Engineer: The target is a BFN domain-containing protein from Planctomycetota, possibly just one domain of it: MLVPVNISRLLIREMADSQFVTLQEVEGSRSFPIAIGLNEAFAIERRMNGTVPPRPQTHDLLDSILASMDAKLVRIEIHDLDAGTFHARLVLEHEGRSITVDSRPSDALALGVASDTPVFVEDAVIEEAGSVASSSDGGGPSESPGFDEDLDEDDSEFQ

The starting design is a 70-residue minibinder: SLVENVKKQLGLTDPQDIKDIEEFLEFFEELVGKGDRPEDLKNQPVRFYLIDPKTGKIAKSYRLILRLKQ

The two are predicted to dock like this:
């Protein structure tokens, strides 16, 4: 069953390979993060703000291609989580037909934020991804002891 | 803790913002611990963006330095 979600958070770490976008249920309490690339995170940020660059960037170009071909992005579906990788599809309408296109969630989200395209997640996917709000025993942080701030240890190490 | 450091850096006082950041940082720590080496994570500049669910626009943006234990 497809569940509607919105982007609730975006984390950009320019010096790291992975950035994060958090999706949250529109009518529920579950949420989950997706690891995305830096270029896609910047595209999401810029397109979410409505900033128009002087020249079209990749996702603006994709919008222009869809428009030139008289195709409309109707919705985004995040439909599978396989070996830690989220799979998405674009659902397009063209000449009265529904067309699906395989996509990374990062590209789908970057494309869809500019037009407020509805985003959906399979219930099994959001359940498998786990969220703090939906987890009680399996997702507890009781065995994750390594990442506390400690200024004394920073002072004691060569930098 | 990481949460307390973020609260100091950002001057967070709104309980909802604090809760939202606590939940995000908990997921971040879990994901980072599985994917990145600790030394690669020291003193990382990061940006947090909180999106307004009513408008779909960025409501708040934060810049902070994450310092990780060892």
């Amino acid at each position: 069953m497809l569940v509607p979600v919105n982007i609730s958070r975006l984390l950009i770490r320019e010096m790291a390979d992975s950035q994060f976008v958090t999706l949250q249920e529109v009518e529920g309490s579950r949420s989950f993060p997706i690891a995305i690339g830096l270029n896609e995170a910047f595209a999401i940020e810029r397109r979410m703000n409505g900033t128009v660059p002087p020249r079209p960037q990749t996702h603006d170009l994709l919008d222009s291609i869809l428009a030139s071909m008289d195709a409309k992005l109707v919705r985004i579906e995040i439909h599978d989580l396989d070996a830690g990788t989220f799979h998405a599809r674009l659902v397009l309408e063209h000449e009265g037909r529904s067309i699906t296109v395989d996509s990374r969630p990062s590209d789908a989200l970057a494309l869809g934020v500019a037009s407020d395209t509805p985003v959906f997640v399979e219930d099994a996917v959001i359940e498998e991804a786990g969220s703090v709000a939906s987890s009680s025993d399996g997702g507890g942080p009781s065995e994750s002891p390594g990442f506390d701030e400690d200024l004394d240890e920073d002072d004691s190490e060569f930098q | 803790s990481l949460v307390e450091n973020v609260k100091k850096q950002l001057g967070l006082t709104d309980p909802q913002d604090i809760k939202d950041i606590e939940e995000f940082l908990e997921f971040f720590e879990e994901l980072v611990g599985k994917g990145d080496r600790p030394e690669d994570l020291k003193n990382q500049p990061v940006r947090f963006y909180l999106i307004d669910p009513k408008t779909g626009k960025i409501a708040k943006s934060y810049r902070l330095i994450l310092r990780l234990k060892q």

Where does it sit?

Analyst: All structures and binding effects here are computed, not measured. Binder R47, Y49 and I51 pair through their backbones with target strand residues I12, L10 and S8. The binder's second helix covers target L11 and F20, a hydrophobic patch flanked by R9 and R13. Each variant is compared with the reference, the best design so far.

Engineer: Binder V46 rests against target L11 and R13. What does V46I do?

Analyst: It is predicted to be neutral and is not kept. Isoleucine retains only the R13 contact, so the extra methyl group apparently adds little.

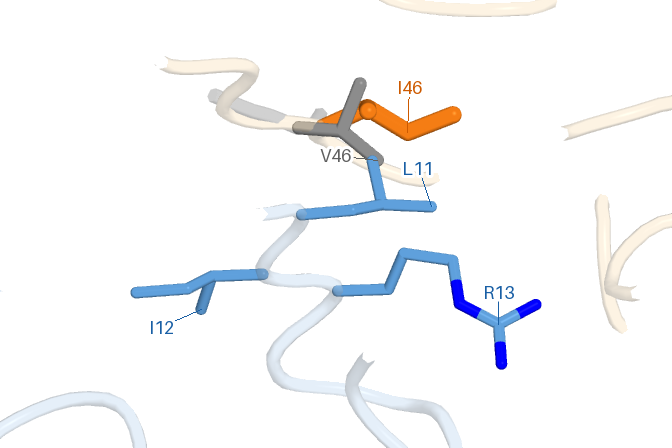
V46I beside target L11, I12 and R13, with the old side chain gray, the new one orange and target residues blue. Throughout, dashed lines are the polar contacts of just the one model drawn; a bond that most other predictions lack is treated as absent in the text.

Engineer: And L68F, at a loop position with no lasting target contact?

Analyst: The modelled interaction is about as strong, and the reference stays. Phenylalanine finds no stable partner either.

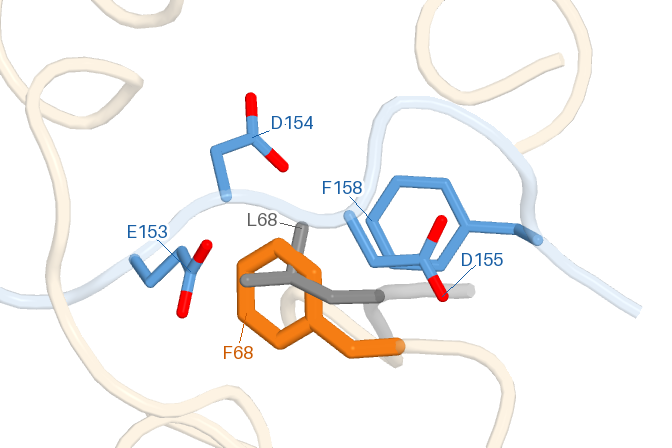
L68F with target E153, D154, D155 and F158, the old binder overlaid on the new pose.

Engineer: V46F/P53T/Q70Y changes that valine again, a proline grazing target N6 and a free terminal glutamine. How does it fare?

Analyst: The modelled interface deteriorates. F46 keeps target R13 but loses L11, T53 gains a backbone hydrogen bond to target N6, and Y70 stays free. Binder F28 also loses target R13. Crowding at position 46 is possible, but no mutation is isolated.

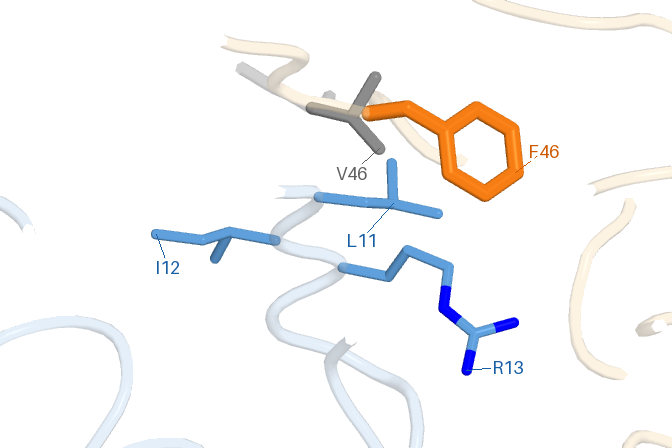
V46F beside target L11, I12 and R13.

Engineer: Binder F24 lies against target L11 and F20. What about F24Y?

Analyst: The modelled interaction gets weaker. Tyrosine keeps L11 but trades F20 for target R9. Its hydroxyl may be poorly suited to this hydrophobic patch.

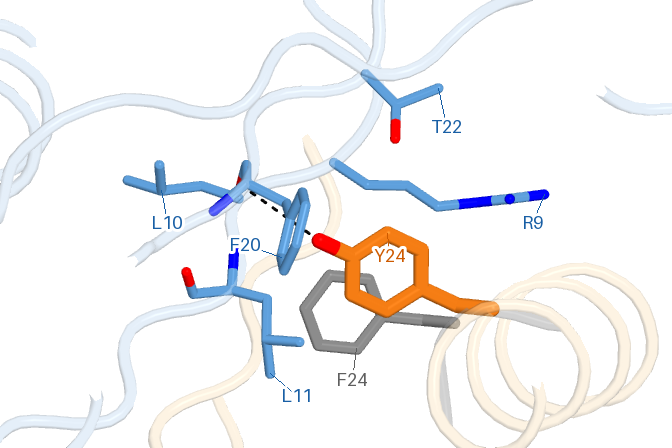
F24Y among target R9, L11, F20 and T22.

Engineer: Binder K57 hydrogen-bonds to the backbone of target M48. Does K57Y matter?

Analyst: The prediction is neutral, leaving the reference in place. Tyrosine makes no lasting contact, which suggests that the hydrogen bond is dispensable.

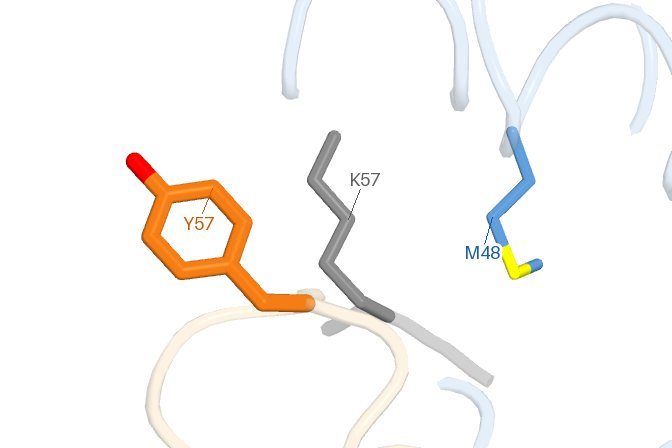
K57Y with target M48.

Engineer: In the binder's strand, F48 contacts target L11. What happens with F48L?

Analyst: The modelled interface improves, and this variant becomes the reference. Leucine lies against target R9 instead, while binder I58 eases off target M48. A smaller side chain may let strand and helix settle better, though the contacts alone don't explain the gain.

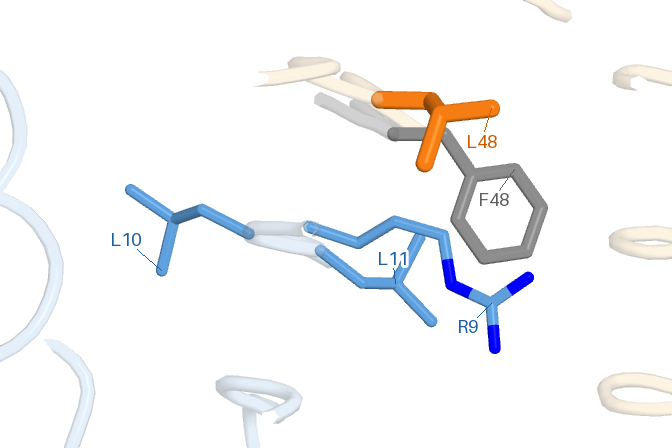
F48L beside target R9, L10 and L11.

Engineer: Binder E29 starts near the like-charged target D148, but has no steady partner in this reference. What does E29K give?

Analyst: Essentially no predicted change, so it is not adopted. Lysine also lacks a partner, and charge here seems unimportant.

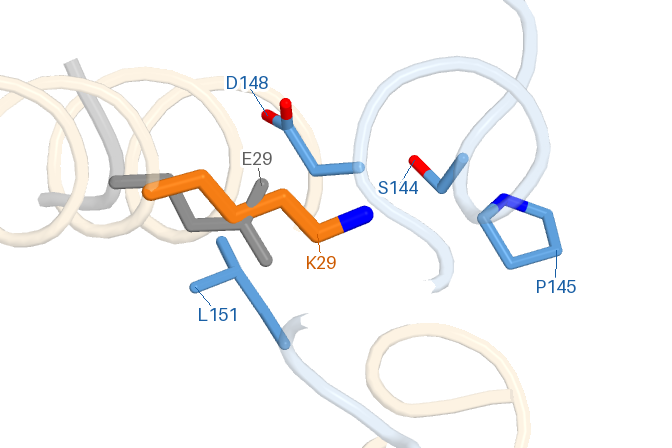
E29K with target S144, P145, D148 and L151, the old binder overlaid on the new pose.

Engineer: What about E30Y/K34Y/L50Q? Binder E30 is free, K34 grazes target G139, and L50 leans on target R9.

Analyst: That combination is predicted to be deleterious. Y30 reaches target A133, Y34 has no partner, and Q50 only skims target S8 and R9. Losing leucine's packing against the arginine is a plausible cause, though the mutations cannot be separated.

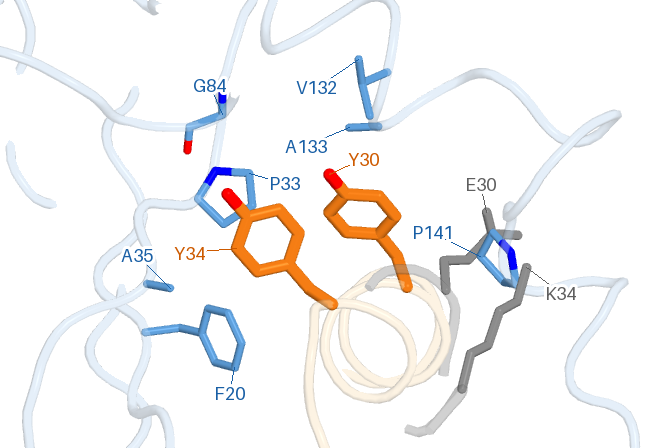
K34Y and E30Y with target F20, P33, V132 and A133, the old binder overlaid on the new pose.

Engineer: Binder F24 now contacts target L11, L31 contacts target P33, and I58 skims target E45, M48 and N49. How does F24Y/L31H/I58L do?

Analyst: The modelled interaction weakens. Y24 again touches target R9 and L11, H31 loses P33, and L58 only brushes N49. F24Y is already unfavorable alone in the starting design, and a more polar residue at 31 may add to the cost.

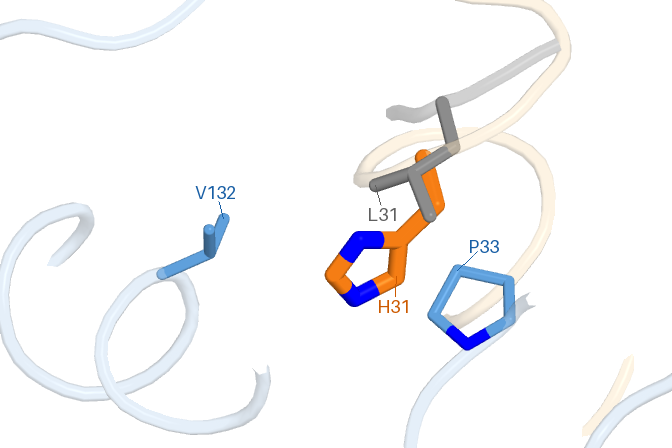
L31H with target P33 and V132, the old binder overlaid on the new pose.

Engineer: And E23G/F28Q/L48I? Binder E23 grazes target R9, L48 rests on it, and F28 covers target L11 and R13.

Analyst: The modelled interface deteriorates sharply. Q28 hydrogen-bonds to R13 but loses the ring's packing, I48 moves to L11, and G23 still grazes R9. Removing the ring may hurt, and glycine may destabilize the helix, but their shares are unknown.

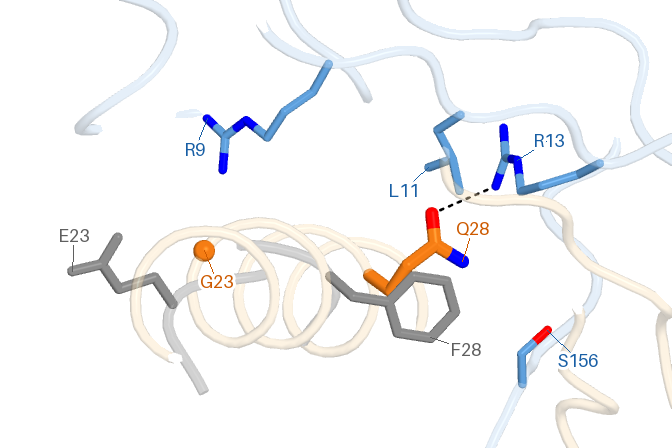
F28Q and E23G with target R9, L11 and R13.

Engineer: What if F28I alone replaces that ring over target L11 and R13?

Analyst: The modelled interaction gets weaker. Isoleucine keeps L11 and reaches target F147 but loses R13, while binder V32 loses target R13 and F20. A flat ring probably suits the arginine better than a branched aliphatic group does.

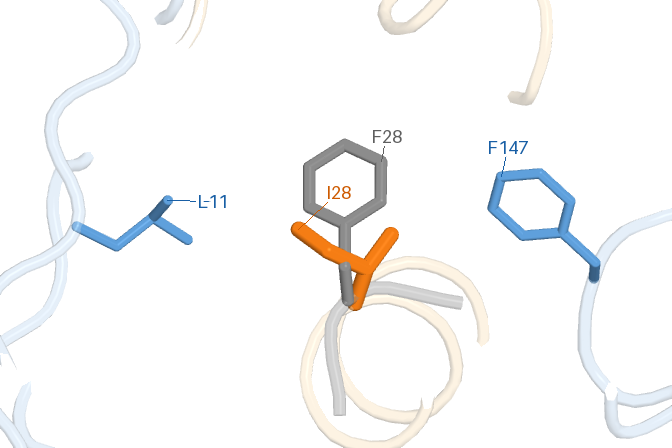
F28I with target L11 and F147, the old binder overlaid on the new pose.

Engineer: E23D/F28Y/V32F changes the same ring, the glutamate grazing target R9 and the valine on target R13 and F20. What is the result?

Analyst: The modelled interaction gets much stronger, and this becomes the reference, with F48L retained. Y28 keeps the packing on target L11 and R13 and adds a hydrogen bond to R13. F32 covers R13 and F20, while D23 remains marginal. Binder D40 also gains a salt bridge to R13. Surrounding that arginine with rings and polar partners likely helps, though no single mutation can take the credit.

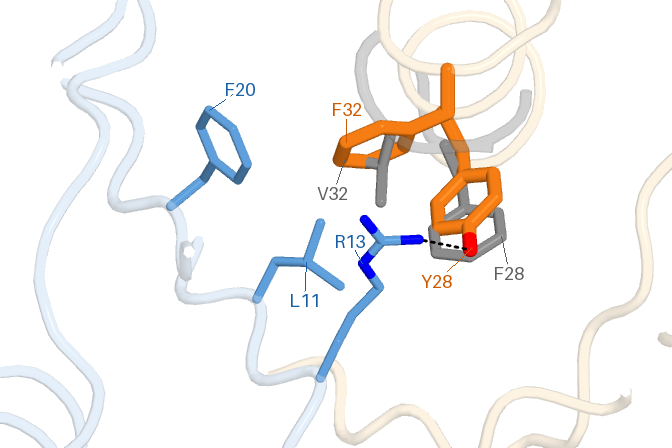
V32F and F28Y beside target L11, R13 and F20.

Engineer: In the binder's loops, K34 touches target S142, while P53 and G56 graze target N6 and M48, respectively. What does K34R/P53L/G56Q do?

Analyst: It is predicted to be deleterious. R34 loses S142, although L53 gains a backbone hydrogen bond to N6 and Q56 bonds to the backbone of target I7. These contacts don't readily explain the decline; replacing proline and glycine may disturb the loop's shape.

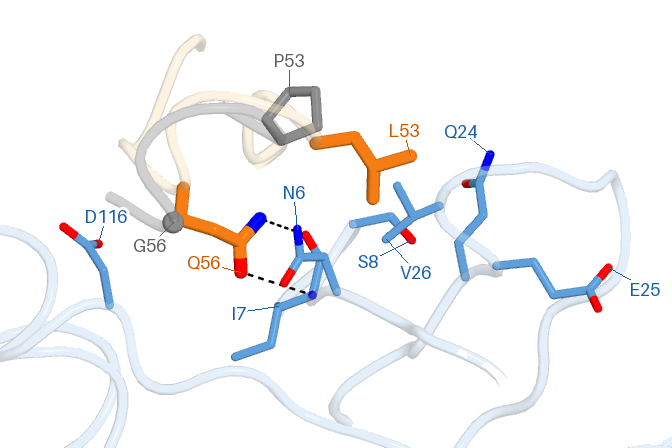
P53L and G56Q with target N6, I7, S8 and Q24.

Engineer: How about F24M/F32W/R47K? Binder F24 sits on target L11 and F32 on target R13 and F20. R47 pairs with target I12 and forms a salt bridge with E14.

Analyst: The modelled interaction gets far weaker. K47 preserves both links, but M24 only skims target R9, and W32 target F147. Binder D40 also loses its salt bridge. Lost helix packing is the likelier cause.

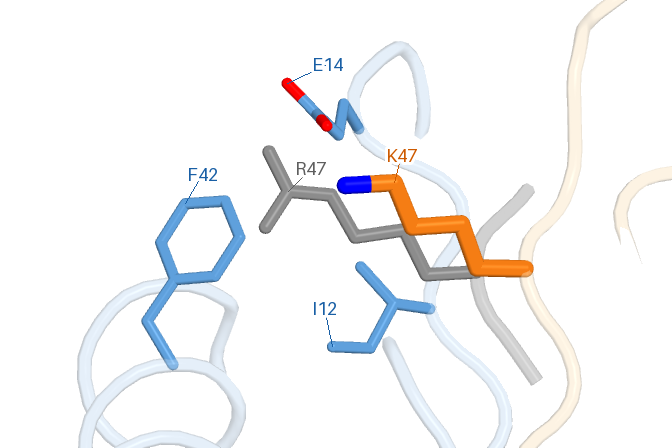
R47K with target I12, E14 and F42.

Engineer: F32M/P53S/I58V alters that ring on target R13 and F20, the proline near target N6 and the isoleucine now on target M48. What follows?

Analyst: A large deterioration of the modelled interface. M32 keeps only R13, S53 makes a backbone hydrogen bond to N6, and V58 holds M48. Binder Y28 and D40 both lose R13, suggesting that F32 helps organize that cluster.

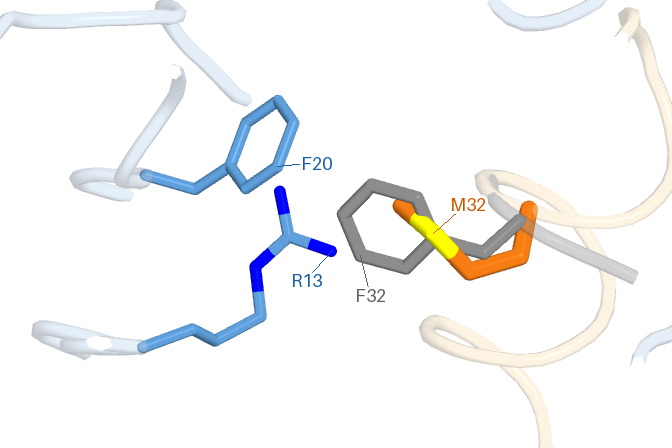
F32M with target R13 and F20, the old binder overlaid on the new pose.

Engineer: And D23E/E30K/F32Y? Binder D23 grazes target R9, E30 is free, and F32 covers target R13 and F20.

Analyst: This variant is predicted to be strongly deleterious. E23 has no partner, and K30 brushes target G138 and G139. Y32 keeps both contacts, adds target L11 and A16, and hydrogen-bonds to the backbone of target S18. The contacts don't explain the loss; burying a hydroxyl or reversing the charge at 30 might contribute.

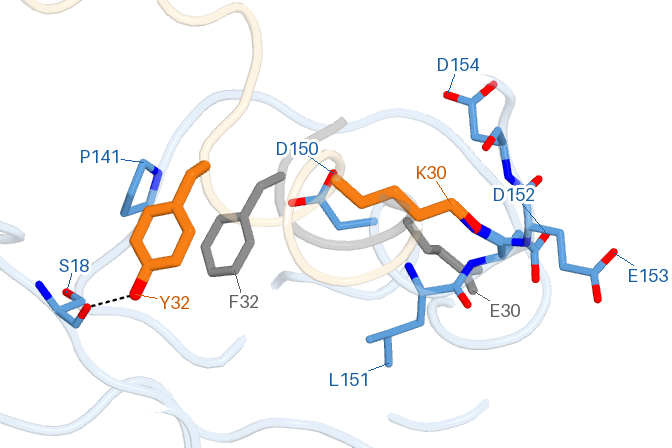
F32Y and E30K with target S18, P141 and D150 to D154.

Engineer: Binder K34 touches target S142. What does K34I do?

Analyst: The modelled interaction is about unchanged, so the reference stands. Isoleucine has no steady partner. Binder Y28 and F32 lose target R13, while Y28 gains target F20 and binder F27 gains contacts including target T22, which may compensate.

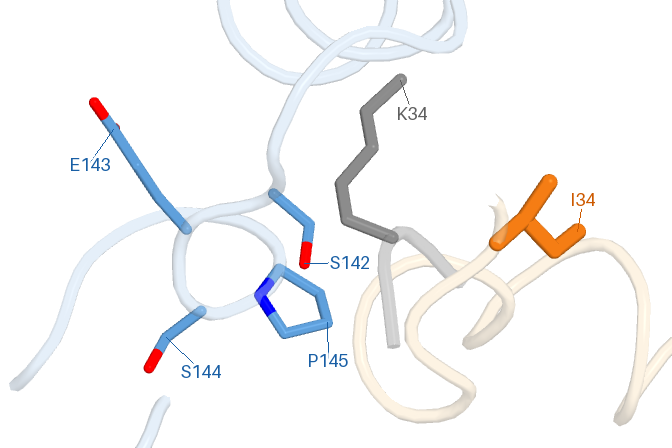
K34I with target S142, E143, S144 and P145.

Engineer: Which design is best overall?

Analyst: The one carrying E23D/F28Y/V32F/F48L. Its modelled interaction is much stronger than the starting design's, and its interface is predicted with confidence: SLVENVKKQLGLTDPQDIKDIEDFLEFYEELFGKGDRPEDLKNQPVRLYLIDPKTGKIAKSYRLILRLKQ

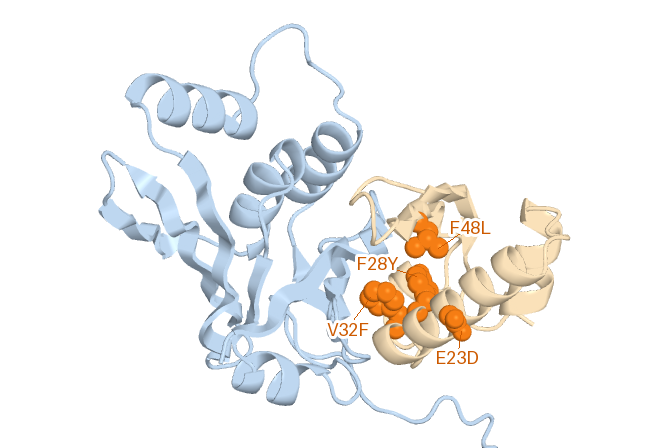
The final complex, with the target pale blue, the binder pale orange and side chains that differ from the start as orange spheres.

Engineer: What does this target want from a binder?

Analyst: The predictions favor a strand whose positions 47, 49 and 51 pair with target I12, L10 and S8, with leucines at 48 and 50 against target R9. On the helix, they favor phenylalanine at 24 over target L11, and hydrophobic F27 and L31 against target P33 and F20. Around target R13, the preferred set is tyrosine at 28, phenylalanine at 32 and aspartate at 40.

They disfavor tyrosine at 24 and isoleucine at 28. Variants with polar residues at 31 or 50, or methionine, tryptophan or tyrosine at 32, also fare worse, though always alongside other mutations. The single changes at 29, 34, 46, 57 and 68 are predicted to be neutral, and extra loop contacts do not by themselves signal a better modelled interface.